# Shaping a minibinder against biotin carboxyl carrier protein

The target is bacterial biotin carboxyl carrier protein, the part of acetyl-CoA carboxylase that carries biotin. The site is a surface of strands and loops, mainly in the middle of the chain and near its C-terminus.

Target sequence: MGTFYRASAPGEKPLVEVGQKVKPADVVCVIESMKIFTELRSDQGGTVIKILADDEEAVMKNQELIEIDID

The starting binder has 93 residues and meets this site chiefly through its second strand, its third helix and a loop.

Starting sequence: GIKDLPDPPKKLLKKVLKYFLDNVKKKGKSRKKVKKESVKIFQKNMIASSIKKGGNIVLDASKVLNFMEALAEFLKLVDENPPGELEKIAANQ

Computed backbone of the complex, before any changes:
């Protein structure tokens, strides 16, 4: 189990929004587990079409987080 | 422990333990410096799991969370064990 964050730090704007184009290796969210914070990156470029978890939501391993329409 | 981790994170933990021990014991490098380098090795594997859905991909937390568990175990082992004991633990895997 981890915690999903939309931003790299409290009070900062979300790393991505629906409709935003992203490049490979762009940071799309932050996952926290066991007090370790890790920037989650996409390995594909494209357009964010869905954000499936809420900021600060507890997330499980099989939980879908972000859907990207790849070019 | 190590045996509770799935692969690939378990294999990575074993490799990073050997890397840590080689650099600290054989090459005499600082434990603090090699520990920091070891953490970066785990972080390189913290890329989102992606599942293809036609022309889309869906990112999930599975791969990252599994590697975060392996990193936490690495830090525990290094912080709690002197090199001699850590070498025995690594050899049993």
């Amino acid at each position: 189990m981890g915690t999903f964050y939309r931003a790299s730090a409290p009070g900062e704007k979300p790393l991505v929004e629906v409709g935003q184009k992203v490049k490979p290796a762009d940071v799309v969210c932050v996952i926290e587990s066991m007090k370790i914070f890790t920037e989650l990156r996409s390995d594909q470029g494209g357009t964010v079409i869905k954000i499936l978890a809420d900021d600060e939501e507890a997330v499980m391993k099989n939980q879908e987080l972000i859907e990207i329409d790849i070019d | 422990g190590i045996k509770d981790l799935p692969d690939p994170p378990k294999k990575l933990l074993k490799k990073v333990l050997k890397y840590f021990l080689d650099n600290v014991k054989k090459k005499g490098k600082s434990r603090k410096k090699v520990k920091k380098e070891s953490v970066k090795i785990f972080q390189k594997n913290m890329i989102a799991s992606s599942i293809k859905k036609g022309g889309n991909i869906v990112l999930d937390a599975s791969k990252v969370l599994n590697f975060m568990e392996a990193l936490a175990e690495f830090l525990k082992l290094v912080d709690e064990n002197p090199p001699g004991e850590l070498e025995k633990i690594a050899a049993n895997q």

All structures and binding effects here are computed, not measured. Each trial alters the parent, meaning the best design so far, and is compared with it.

## Trial 1: M68Q

Binder M68, in the third helix, rests against target I31, E32, S33, I36 and T38. Would M68Q loosen the binder's grip?

No, the predicted grip tightens, and this becomes the parent. Q68 hydrogen-bonds to target T38 and the backbone of I31 and I36, while binder A61 and V64 gain packing. The amide probably satisfies polar groups that methionine could only cover.

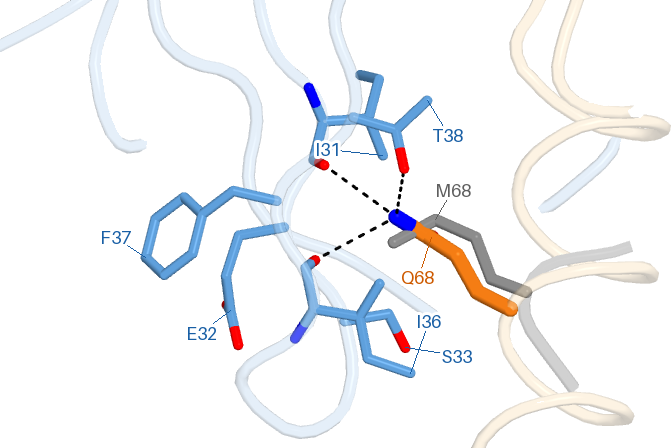
M68Q beside target I31, E32, S33, I36, F37 and T38, with the old side chain gray, the new one orange and target residues blue. Throughout, dashed lines are the polar contacts of just the one model drawn; the text goes by what most predictions agree on, which may be fewer bonds.

## Trial 2: A72W

Binder A72, a helical turn further along, touches target M34. In which direction does A72W push binding?

Downward, by prediction. Tryptophan still touches only M34, so its bulk finds no new partner and may be awkward to accommodate.

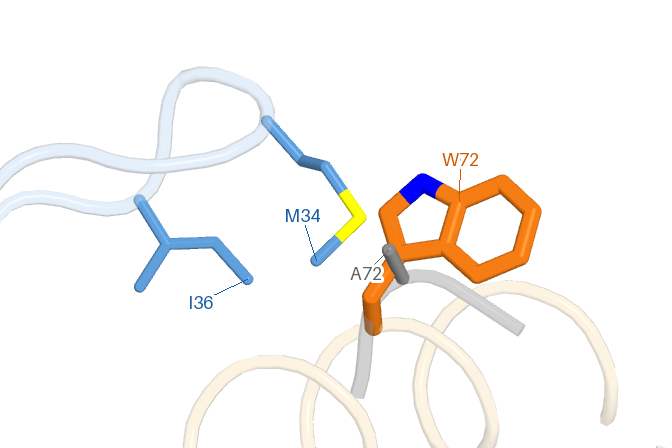
A72W with target M34 and I36.

## Trial 3: K53L

Binder K53, in the first strand, forms a salt bridge with target E64. Does K53L give a stronger binder, a weaker one or no change?

A weaker one, in the model. Leucine makes no lasting contact with the target, and the lost charge pair is the likely cost.

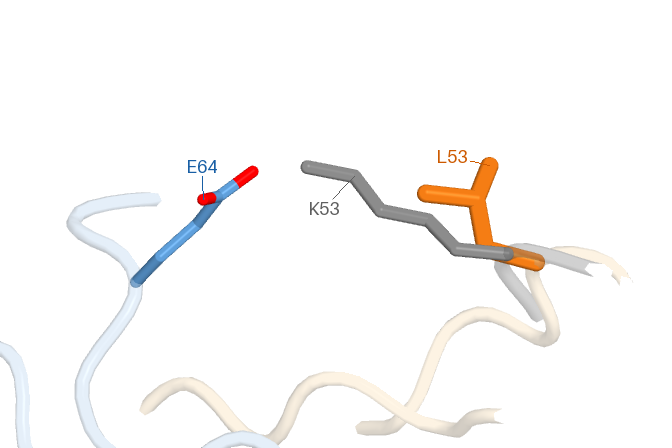
K53L with target E64.

## Trial 4: K53Y

The same binder lysine, paired with target E64, now becomes tyrosine. Is it true that K53Y would impair recognition?

True, predicted recognition suffers. Y53 finds no stable partner, and binder N56 and A61 lose packing. Both replacements suggest that the positive charge matters here.

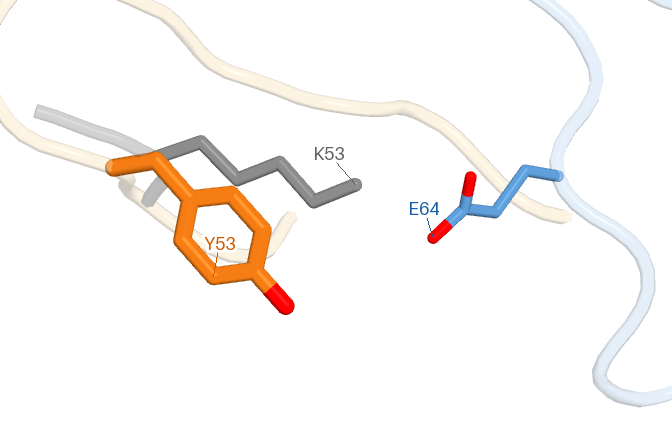
K53Y with target E64.

## Trial 5: V58L, A61M, E69I

Binder V58, in the second strand, lies against target E64 and E67. In the third helix, A61 touches target I31, while E69 touches target M34 and forms a salt bridge with K61. Do V58L, A61M and E69I leave affinity intact?

No, predicted affinity drops sharply. L58 keeps its partners, M61 reaches further to target V59, M60, K61 and Q63, and I69 loses the salt bridge. Binder A48 also loses its backbone bond to target R41. Crowding and the missing charge are both plausible causes, but cannot be separated.

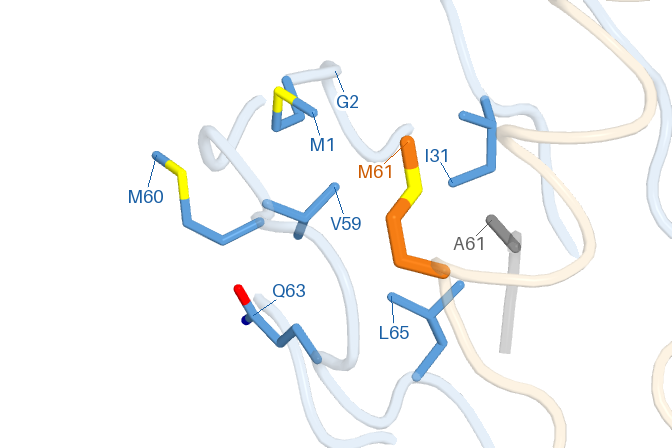
A61M with target M1, G2, I31, V59, M60, Q63 and L65.

## Trial 6: I57M, V64Y, E69I

Binder I57, in the second strand, bonds to the backbone of target I68 and packs against I68 and I70. Helical V64 sits on target I31, T38 and L40, and E69 meets target M34 and K61. Would I57M, V64Y and E69I together loosen the grip?

Yes, the predicted grip is far looser. The model cannot place the binder reliably, leaving no new contacts to interpret. Tyrosine may overfill the valine's space, though no single change can be blamed.

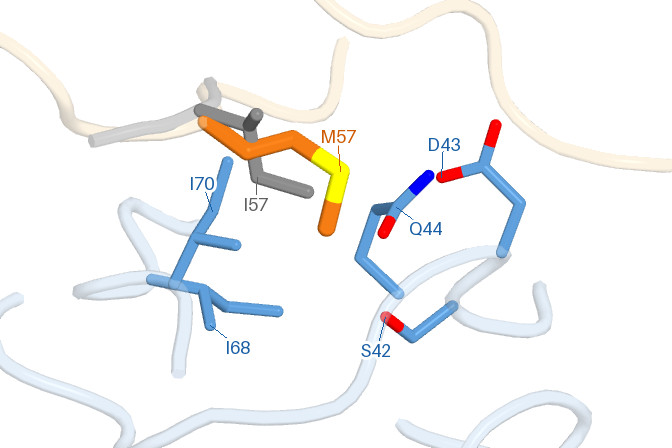
I57M with target S42, D43, Q44, I68 and I70.

## Trial 7: V16F, L77A, N92A

Binder V16, L77 and N92 lie in the first, third and fourth helices, none in sustained contact with the target. Which way do V16F, L77A and N92A push binding?

Upward, by prediction, and all three are carried forward. The new residues also stay off the target. Elsewhere, binder Q43 gains a hydrogen bond to target T38, and binder A61 trades contact with target I31 for packing on L65 and a backbone bond to Q63. The binder may seat itself differently, but which change is responsible is unknown.

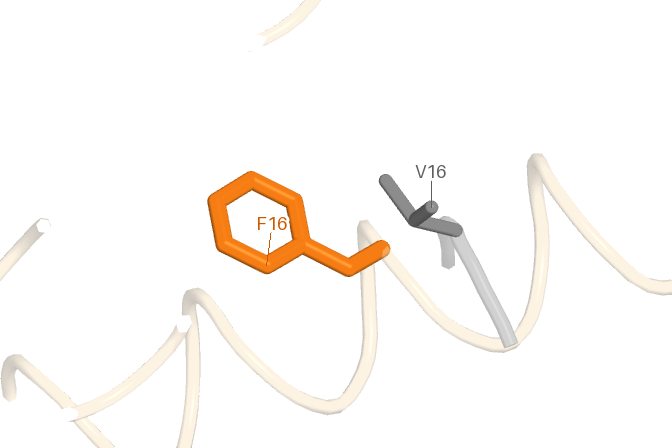
V16F, with the old binder laid onto the new pose and no target residue close enough to draw.

## Trial 8: L65F

Binder L65, in the third helix, packs against target M60 and K61. Is the L65F variant stronger, weaker or unchanged?

Much weaker, in the model. The ring additionally reaches target M1, G2, I31, S33 and V59, but the hydrogen bonds just gained by binder Q43 and A61 disappear. It probably wedges the helix out of position, so touching more of the target does not help.

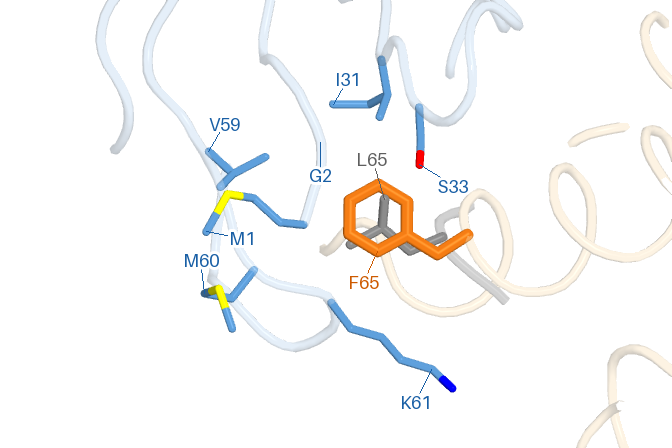
L65F with target M1, G2, I31, S33, V59, M60 and K61.

## Trial 9: V58I

Binder V58 lies against target E64 and E67. Is it true that V58I would impair recognition?

Not true: predicted recognition stays about the same, and the parent is retained. Isoleucine has the same partners. Like valine, it branches near the backbone and suits a strand, which may explain the tolerance.

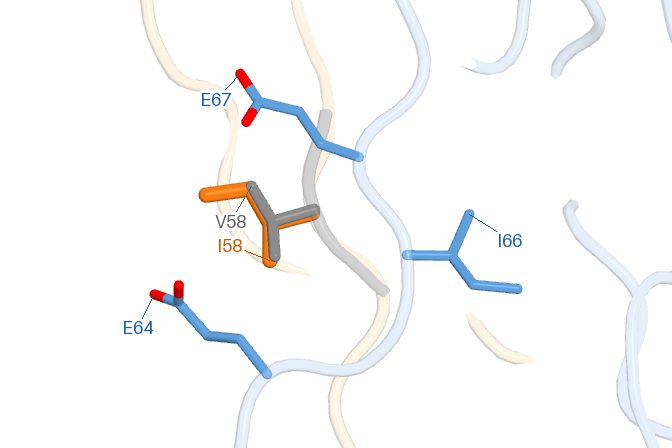
V58I with target E64, I66 and E67.

## Trial 10: Q68E

Binder Q68 hydrogen-bonds to target T38 and the backbone of I31 and I36. Does Q68E leave affinity intact?

No, predicted affinity falls. Glutamate still bonds to T38, but its backbone partners become S33 and T38. A charged carboxylate cannot donate hydrogen bonds to backbone carbonyls, which probably explains why glutamine outperforms it as well as methionine.

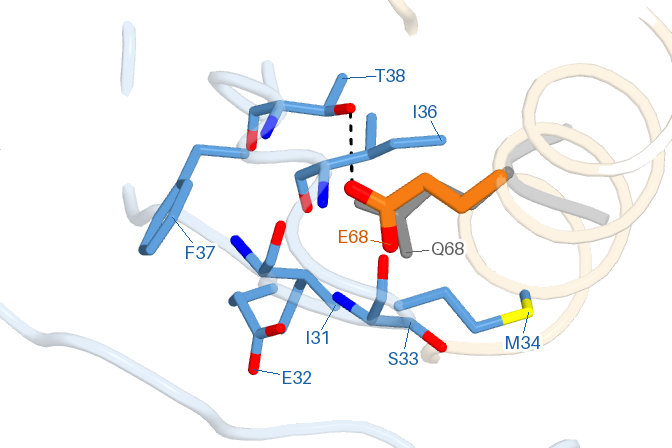
Q68E with target I31, E32, S33, M34, I36, F37 and T38.

## Trial 11: L71V

Binder L71, in the third helix, packs against target I36. Would L71V cost the binder its grip?

The predicted grip does loosen greatly. Valine still touches I36, so the contacts alone do not explain the drop. Its shorter reach and poorer suitability for helices may both contribute.

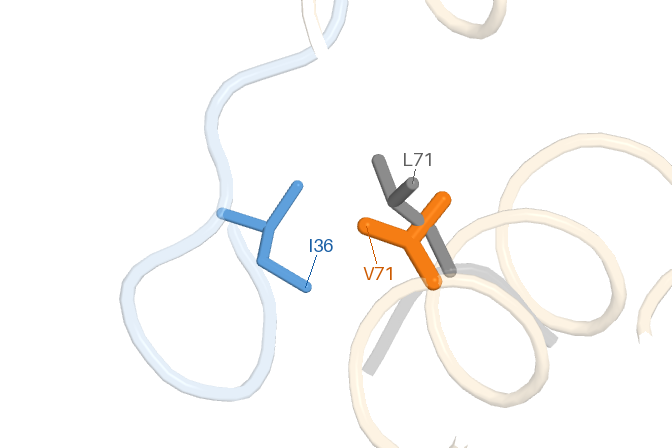
L71V with target I36.

## Trial 12: E69D

Binder E69 touches target M34 and forms a salt bridge with K61. In which direction does E69D move binding?

Downward, by prediction. The salt bridge survives, but D69 misses M34, and binder Q68 loses its packing on target I36. Holding the charge pair with a shorter side chain may pull the helix slightly askew.

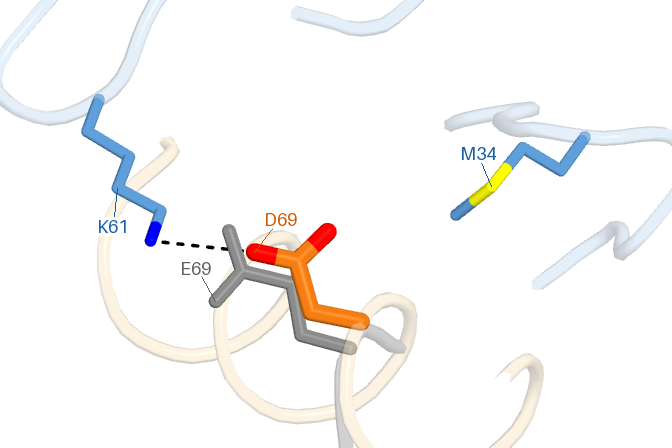
E69D with target M34 and K61.

## Trial 13: A61L

Binder A61 touches target L65 and bonds to the backbone of Q63. Does A61L make the binder stronger, weaker or no different?

Far weaker, in the model, which finds no dependable binding arrangement. Where the backbones approach so closely, there is probably little room beyond a methyl group. That also fits the methionine in trial 5.

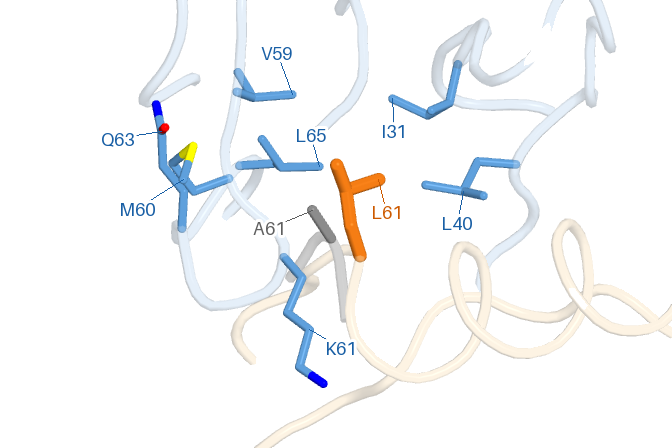
A61L with target I31, L40, V59, M60, K61, Q63 and L65.

## Trial 14: M46E, E69K, A72V

Binder M46, in a loop, rests on target T38. E69 meets target M34 and K61, and A72 touches M34. Is it true that M46E, E69K and A72V would impair recognition?

True, predicted recognition is severely impaired. E46 loses T38, K69 only grazes M34, and V72 keeps its M34 contact. The salt bridge is gone, and K69 may repel target K61. Each change's share of the loss is unresolved.

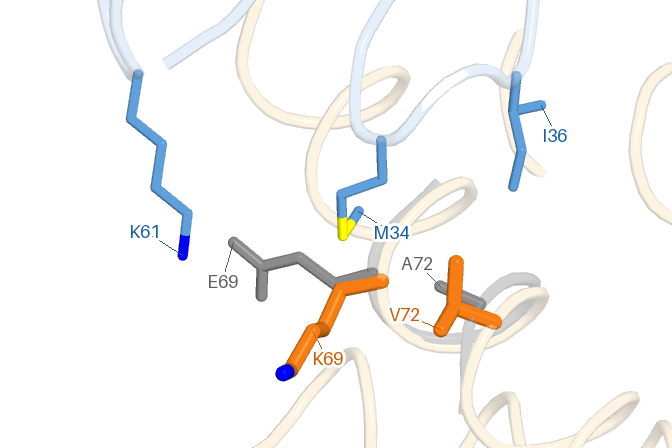
A72V and E69K with target M34, I36 and K61.

## Trial 15: V58Y, D60H, L65W

Binder V58 touches target E64 and E67, nearby D60 brushes target N62 through L65, and binder L65 packs against target M60 and K61. Does affinity survive V58Y, D60H and L65W intact?

No, predicted affinity falls steeply. Y58 adds contact with target L52 and a hydrogen bond to E67, H60 remains peripheral, and W65 reaches target M1, G2 and I31. Binder Q43 and A61 lose the same hydrogen bonds as with L65F. This suggests crowding at position 65, although tryptophan is not tested alone.

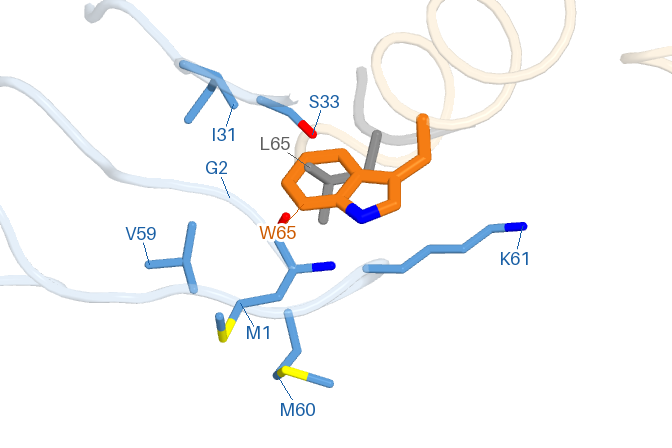
L65W with target M1, G2, I31, S33, V59, M60 and K61.

## Trial 16: E73K

Binder E73, in the third helix, has no persistent contact with the target. Would E73K loosen the grip?

No, the predicted grip tightens, and the change is kept. K73 also stays off the target, and binder E69 loses its M34 contact, so the contacts do not explain the gain. Lysine might complement the target's overall negative charge or stabilize the helix.

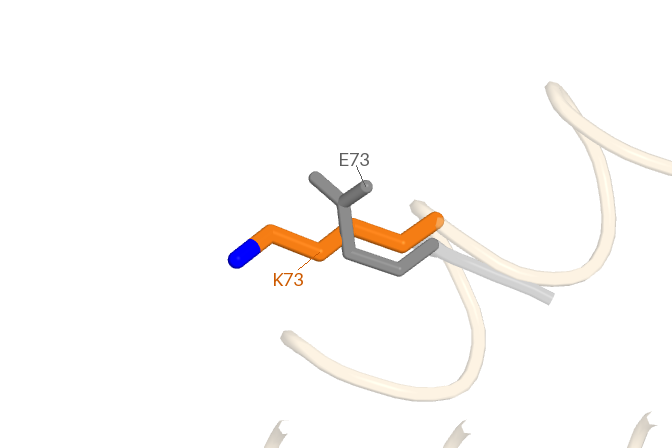
E73K, with no target residue close enough to draw.

## What the target favors

The best design is that of trial 16, carrying V16F, M68Q, E73K, L77A and N92A. Its predicted binding is far better than the start's, and its interface is modelled with confidence.

Final sequence: GIKDLPDPPKKLLKKFLKYFLDNVKKKGKSRKKVKKESVKIFQKNMIASSIKKGGNIVLDASKVLNFQEALAKFLKAVDENPPGELEKIAAAQ

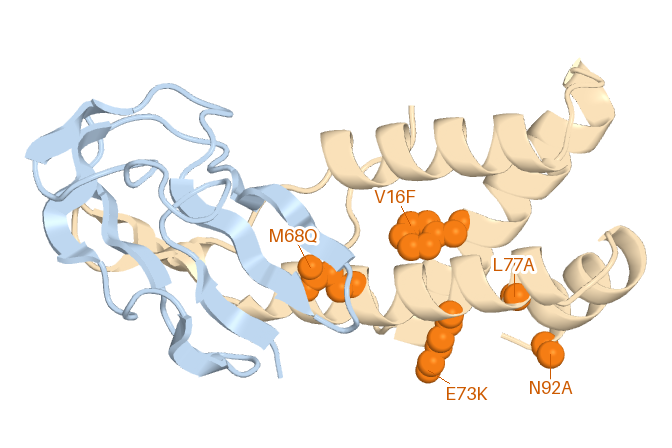
The final complex, with the target pale blue, the binder pale orange and side chains that differ from the start as orange spheres.

The predictions favor a binder strand whose I57 and L59 bond to the backbone of target L65, I66 and I68, with valine or isoleucine at binder position 58. Binder A48 adds a backbone bond to target R41, while Q43 and M46 meet target T38.

Along the binder's third helix, they favor glutamine at 68 for hydrogen bonding, glutamate at 69 to reach target K61, and leucines at 65 and 71 against target M60 and I36, respectively. Alanine suits 61 and 72, and V64 covers target I31, T38 and L40. Outside this core, lysine is preferred at binder positions 53 and 73.

The predictions argue against bulky residues at binder positions 61, 65 and 72, shorter ones at 69 and 71, a negative charge at 68, and uncharged replacements at 53. Overall, they favor close fit and matched polar groups over added bulk.